Biochemist: The target is an arsenate reductase from Salibacter, or possibly one domain of it: MDRKTDNMSNSTTKQISLYLDPESNKGKQTLAYAQSEGLNIKAIDFTKTTLTPTQINRVLEGSGYEMRDLIDLSKLSEVKFPLEEASPQDWVKFLKANPCSLRFPIAFKDDKVVIVKTPMHLVDL

The starting design is a 67-residue minibinder: SEERRRRRINFIESFHELVQDELRRRGRPVEEARRLYARMRELARRDPGDPEIERLARRQVELVKAA

Computed backbone of the complex, before any changes:
Amino acid sequence: MDRKTDNMSNSTTKQISLYLDPESNKGKQTLAYAQSEGLNIKAIDFTKTTLTPTQINRVLEGSGYEMRDLIDLSKLSEVKFPLEEASPQDWVKFLKANPCSLRFPIAFKDDKVVIVKTPMHLVDL
Amino acid sequence: SEERRRRRINFIESFHELVQDELRRRGRPVEEARRLYARMRELARRDPGDPEIERLARRQVELVKAA
């Protein structure tokens, strides 16, 4: 059975959505690495465009990371707590209100999510 | 509701674990954070929407930032 699109289109042609701070050293290094490797990326400034609730949920559930690897509470200049919630998504609401507590950069490709601790983690997508 | 109480307590516990982990990573004592957590949990059992819970969570973050 010939499935010519399965391997060829999976890793090299699909776009990576890369959330980062373009003014940070890590953001700049990650962008430079992605460009030098010819990766198909869409860079998104998380200080201007925050993750959606769906994307936050994917980070929390789909990544295999421990919470301490996803979240750094010490980065917050002021903690915003959502008002009283009846929602089962307390962490989603917290991270939406406090996006800088997530550890960036974060990369999305299809249904995969990676915390980019070093630029080379982009190749794990 | 009981489900709301359970969810809020689970969130408080996860939040405290992050605070405790960071304090330990920085070589700082965890006792004050544990006292704050115990108080937050007790309040959440009575009223998961009690605004004091959020004030105590802010104090836990201040412990991390001061470390």

Where do they meet?

Structural biologist: The binder's first and third helices cover target residues Leu73, Phe81, Trp91 and Phe94, along with neighbouring loops. Residues we name from Met67 upward are the target's; lower numbers are the binder's. All structures and outcomes here are computed, with no experimental check.

Biochemist: Take E22R/K65A. Glu22 sits near the like-charged Asp72, while Lys65 touches Ser74 and hydrogen-bonds to the Leu76 and Ser77 backbone. Is binding tightened or loosened?

Structural biologist: Greatly loosened, by the look of the prediction, and no reliable pose emerges. Losing the lysine's bonds may outweigh any relief of repulsion.

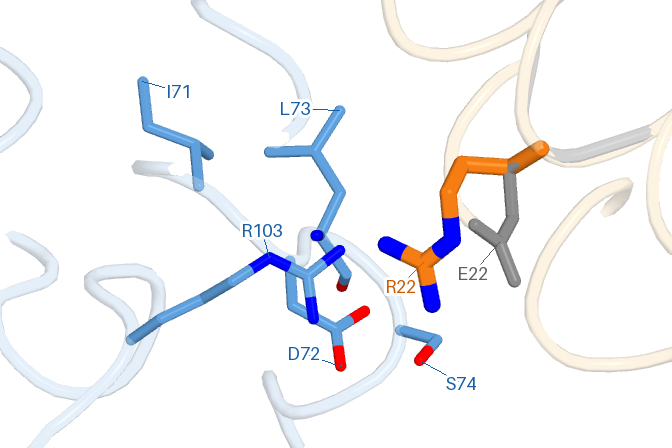
E22R, overlaid on the earlier pose near Asp72, with the old side chain gray, the new one orange and target residues blue. Each close-up shows one of several predicted models, with close polar atoms joined by dashes; only those that persist from model to model count as bonds in the text.

Biochemist: In R7H/S14W, Arg7 bonds to the Ser87 backbone and touches Pro88, and Ser14 rests against Trp91. Does binding go down?

Structural biologist: Yes, predicted binding falls, and the placement is uncertain. Tryptophan may be too bulky beside Trp91.

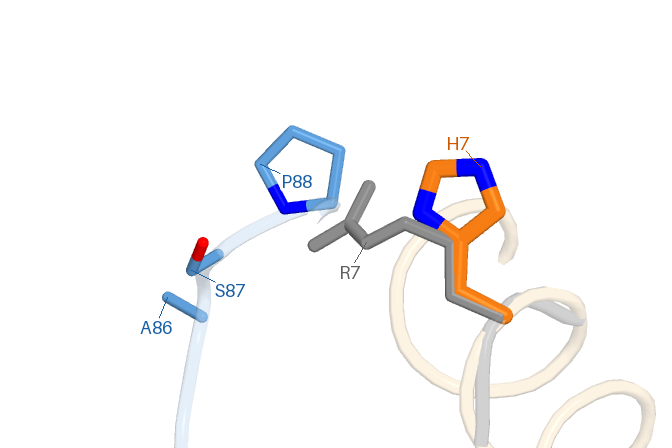
R7H, overlaid on the earlier pose near Ser87 and Pro88.

Biochemist: R7A/E54R changes that same arginine and Glu54, which lies against Phe81. Is it beneficial?

Structural biologist: No, it is predicted to be strongly detrimental. Without a trustworthy pose, I cannot say which mutation is responsible.

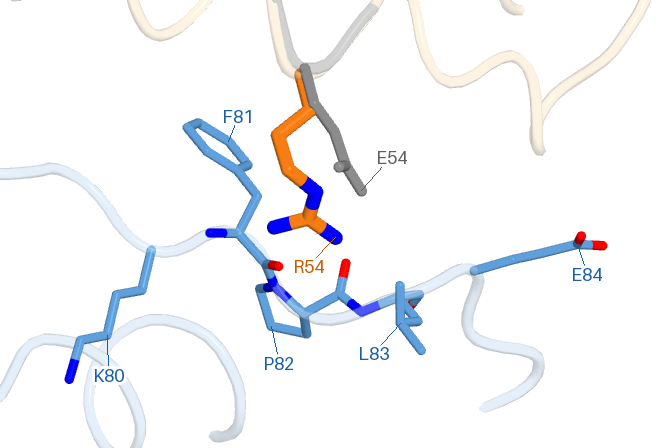
E54R, overlaid on the earlier pose near Phe81.

Biochemist: R7Q/L18T pairs Arg7 with Leu18, which nestles among Met67, Arg68, Ile71, Leu73 and Trp91. Is this a poorer binder than the incumbent?

Structural biologist: Yes, far poorer in the prediction, with no settled pose. Small, polar threonine probably underfills that largely greasy pocket.

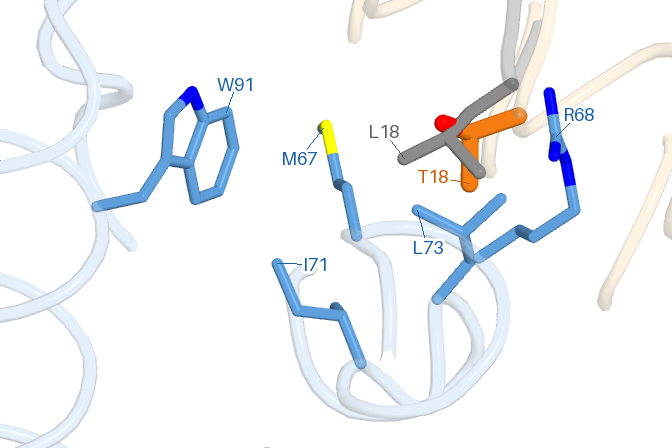
L18T among Met67, Ile71, Leu73 and Trp91.

Biochemist: R7A/V61F changes Arg7 and Val61, which touches Val79. Tighter or looser?

Structural biologist: Much looser, as modelled, and no clear pose forms. A phenyl ring may not fit where two valines meet.

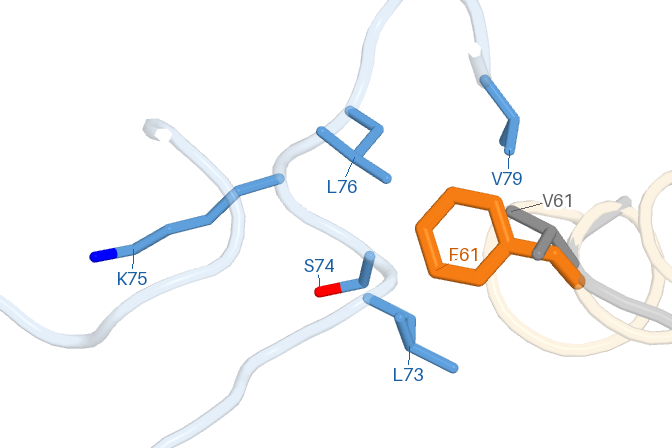
V61F, overlaid on the earlier pose near Val79.

Biochemist: R7E/L18F reverses the charge by Ser87 and puts a ring in the leucine's pocket. Does binding drop?

Structural biologist: Yes, it is predicted to drop sharply, again without a dependable pose. The pocket may need leucine's shape as well as its greasiness, although both Leu18 candidates also change Arg7.

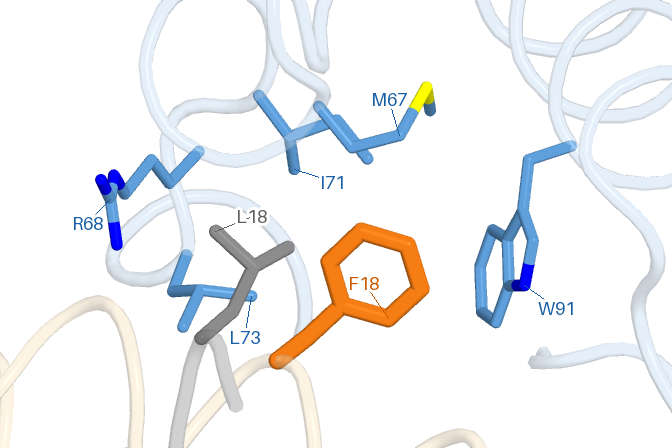
L18F among Met67, Ile71, Leu73 and Trp91.

Biochemist: R8Y/E54Q replaces Arg8, which forms a salt bridge with Asp90, and Glu54 beside Phe81. Does that help?

Structural biologist: Yes, it helps predicted binding and becomes the incumbent. Tyr8 bonds to the Pro82 backbone and lies against Leu83 and Glu84. Gln54 bonds to the Phe81 backbone and adds contact with Leu83, while Pro48 gains a backbone bond with Glu84. Unlike glutamate, glutamine can donate a hydrogen bond. Together the mutations seem to grip this loop well enough to repay the lost salt bridge.

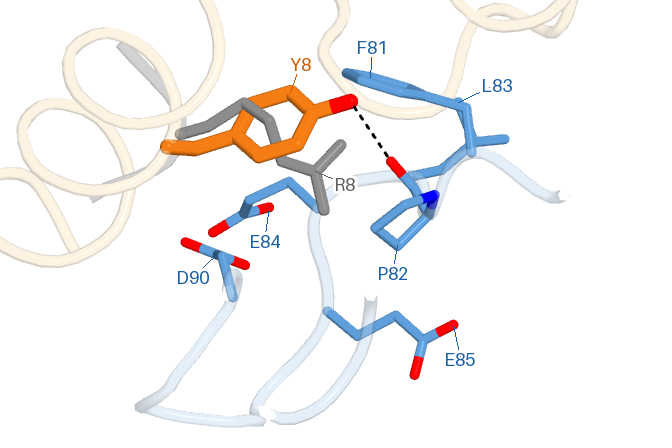
R8Y near Pro82, Leu83, Glu84 and Asp90.

Biochemist: In R4H/F11D, Arg4 touches Ala86, and Phe11 sits among Phe81, Pro82, Asp90, Trp91 and Phe94. Is this candidate weaker than the incumbent?

Structural biologist: Yes, far weaker by prediction, with no credible pose. Burying a carboxylate among aromatic rings, next to Asp90, is the likely cost.

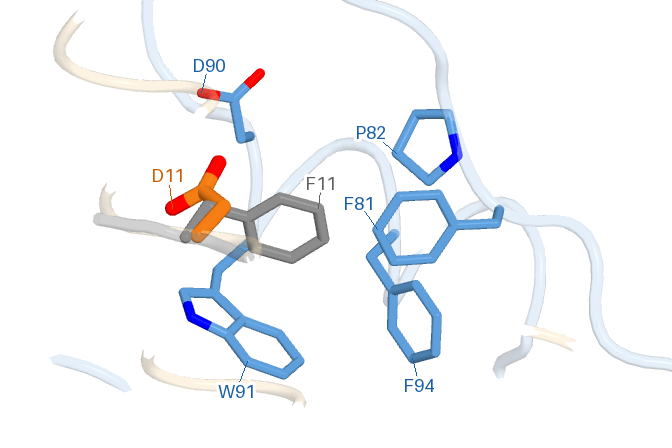
F11D, overlaid on the earlier pose near Phe81, Trp91 and Phe94.

Biochemist: Y8R/D21E replaces the tyrosine on the Pro82 loop and lengthens Asp21, which pairs with Arg68. Is the hold tightened or loosened?

Structural biologist: Considerably loosened, the prediction suggests. Arg8 keeps the Pro82 bond but loses the packing on Leu83 and Glu84, and Pro48 lets go of Glu84. Glu21 only grazes Arg68. Both losses probably contribute.

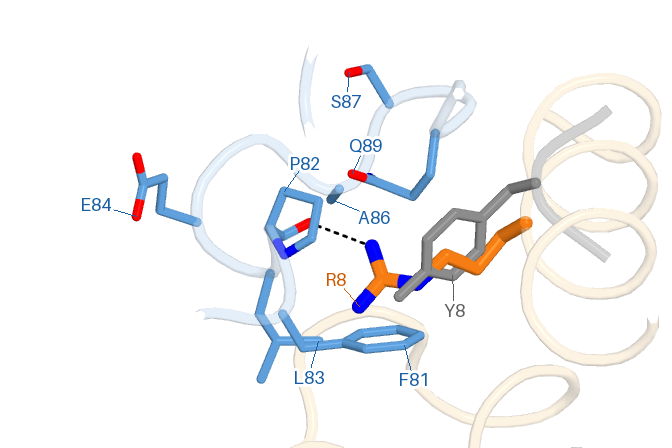
Y8R near Pro82, Leu83 and Glu84.

Biochemist: In V64L/K65R, both old residues touch Ser74, and Lys65 bonds to the Leu76 and Ser77 backbone. Does binding decline?

Structural biologist: No, predicted binding rises, and this is the new incumbent. Leu64 reaches Leu73 as well as Ser74, while Arg65 retains the Leu76 bond. The longer leucine plausibly extends the hydrophobic contact, though its effect is not isolated.

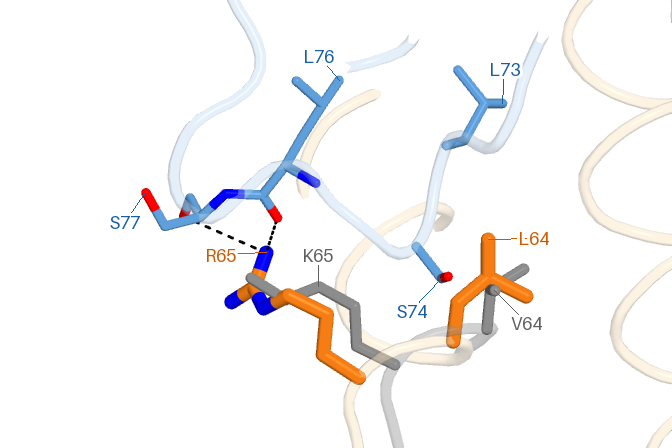
V64L and K65R near Leu73, Ser74, Leu76 and Ser77.

Biochemist: L64Q/R65F replaces those same contacts with Leu73, Ser74 and Leu76. Is it beneficial?

Structural biologist: No, it is computed to be detrimental. Gln64 trades packing for a bond to the Leu73 backbone, Phe65 merely leans on Ser74, and Arg26 loses its bond to Ser74. This edge seems to prefer a nonpolar residue at 64 and a donor at 65.

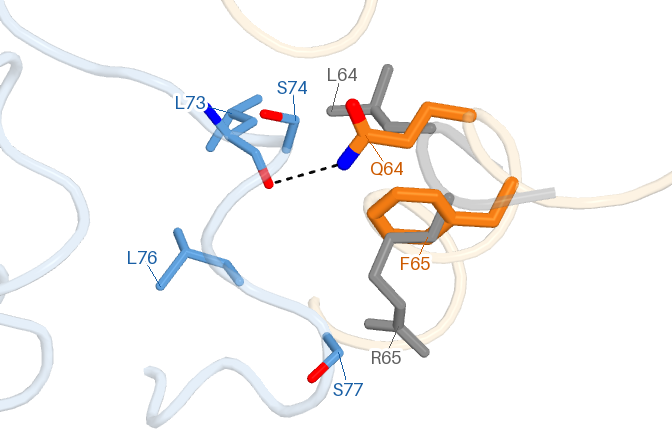
L64Q and R65F near Leu73, Ser74 and Leu76.

Biochemist: F11I/L64A shrinks Phe11 in the aromatic cluster and Leu64 against Leu73. A poorer binder?

Structural biologist: Yes, much poorer as modelled, and its pose is unresolved. Both mutations remove nonpolar surface, and isoleucine presumably cannot match a flat ring's fit.

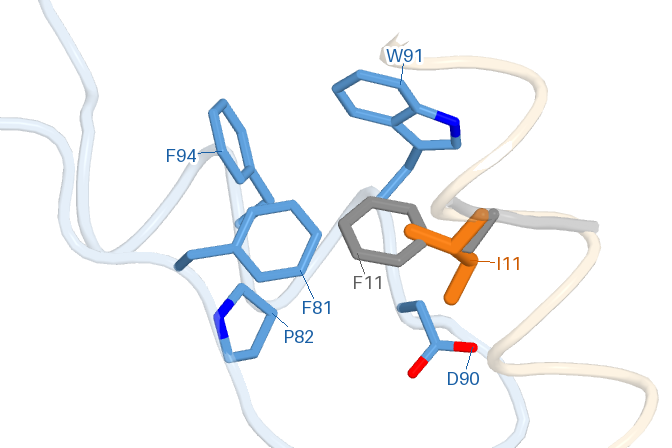
F11I, overlaid on the earlier pose near Phe81, Trp91 and Phe94.

Biochemist: Y8T/S14A changes Tyr8 on the loop and Ser14, which in the incumbent hydrogen-bonds to Trp91. Tightened or loosened?

Structural biologist: Markedly loosened, going by the prediction. Thr8 makes no lasting contact, probably being too short. Ala14 still touches Trp91, but its side chain cannot hydrogen-bond.

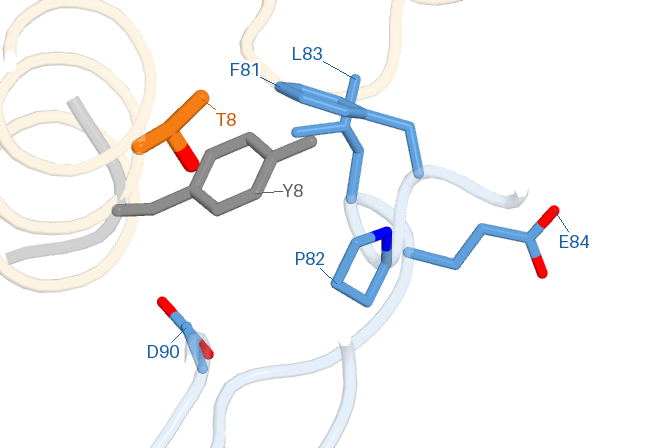
Y8T near Pro82, Leu83 and Glu84.

Biochemist: R7A/S14E changes Arg7, now only brushing Pro88 and Asp90, and that Trp91-bonded serine. Does binding go down?

Structural biologist: No, it is predicted to go up, so both mutations carry forward. Glu14 keeps the bond and the packing with Trp91, whose ring NH suits a carboxylate. Ala7 does little, but Arg4 gains a bond to the Ser87 backbone and a salt bridge with Asp90. Perhaps trimming Arg7 makes room for it. R7A also appears in two earlier losers, so its partner mutation or the surrounding sequence seems to matter.

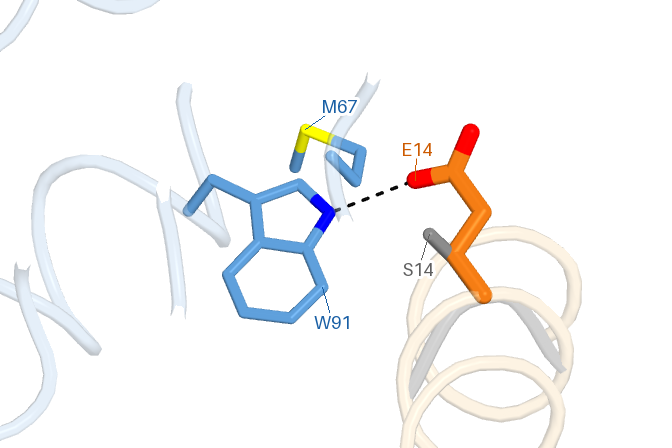
S14E beside Met67 and Trp91.

Biochemist: In S1P/R5S, Ser1 skims Glu84, while Arg5 holds it through a salt bridge and a backbone bond. Is there a benefit?

Structural biologist: No, the predicted harm is large. Neither new residue stays in contact, and Arg4 loses its bonds to Glu85, Ser87 and Asp90. Arg5 may steady this whole end of the helix.

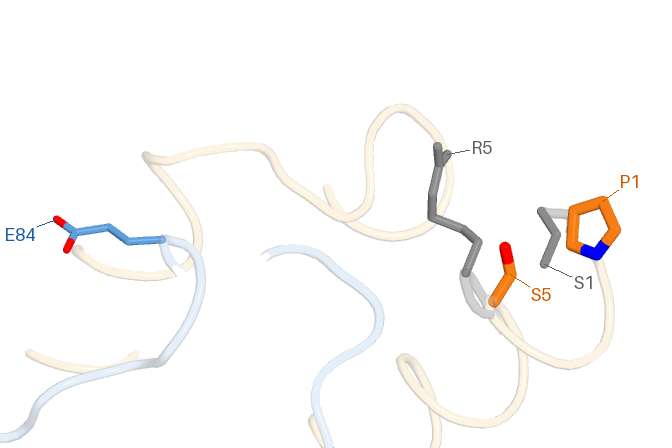
S1P and R5S near Glu84.

Biochemist: R4W/R25W replaces Arg4, with its bonds to Glu85, Ser87 and Asp90, and Arg25, near the like-charged Arg68 and Arg103. Is it weaker than the incumbent?

Structural biologist: Yes, much weaker in the prediction, with no convincing pose. Tryptophan cannot reproduce Arg4's polar network, which probably matters more than easing repulsion.

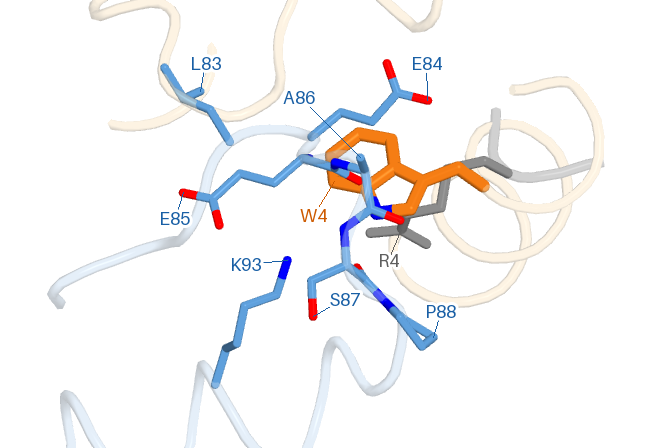
R4W, overlaid on the earlier pose near Glu84, Glu85 and Ser87.

Biochemist: R5G/Y8N changes two residues that touch Glu84, with Tyr8 also holding Pro82 and Leu83. Tighter or looser?

Structural biologist: Far looser, as computed. Neither replacement keeps a steady contact, and Arg4's bonds vanish again. Both probably lack the reach, and glycine may also fray the helix.

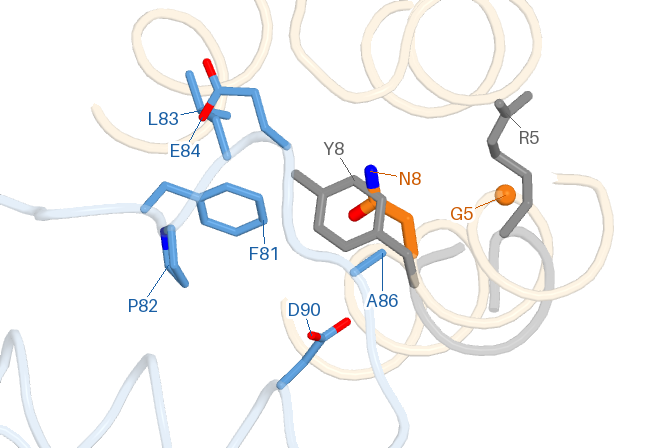
R5G and Y8N near Pro82, Leu83 and Glu84.

Biochemist: Which design is best overall?

Structural biologist: The one carrying R7A/R8Y/S14E/E54Q/V64L/K65R. It is predicted to bind far better than the start, with a confidently modelled interface: SEERRRAYINFIEEFHELVQDELRRRGRPVEEARRLYARMRELARRDPGDPEIQRLARRQVELLRAA

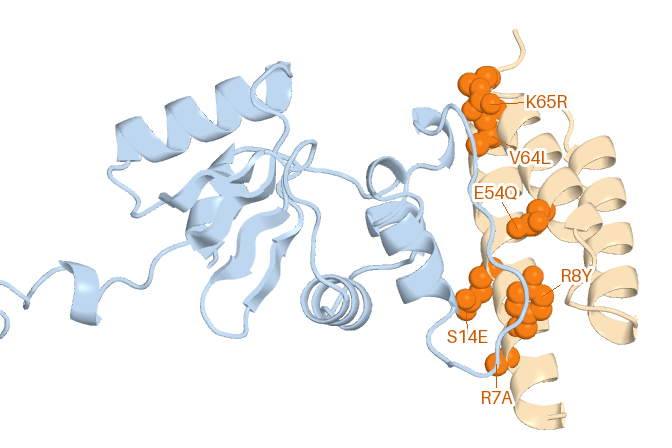
The final complex, with the target pale blue, the binder pale orange and side chains that differ from the start as orange spheres.

Biochemist: So what does this target want?

Structural biologist: The predictions favor a hydrophobic core: Phe11 and Phe15 against Phe81, Trp91 and Phe94, Leu18 in the pocket by Met67, and compact Val61 against Val79. Around it they favor Tyr8 and Gln54 bonding to the backbone at Pro82 and Phe81, Arg4 and Arg5 pairing with Asp90 and Glu84, and an acceptor at 14 for Trp91. On the third helix, they favor leucine at 64 and a long, basic donor at 65.

They disfavor charge or lost bulk in the core, large rings at 14, 18 or 61, short side chains at 5 or 8, and replacing Arg4. Every candidate carries two mutations, so these preferences for individual positions remain inferences.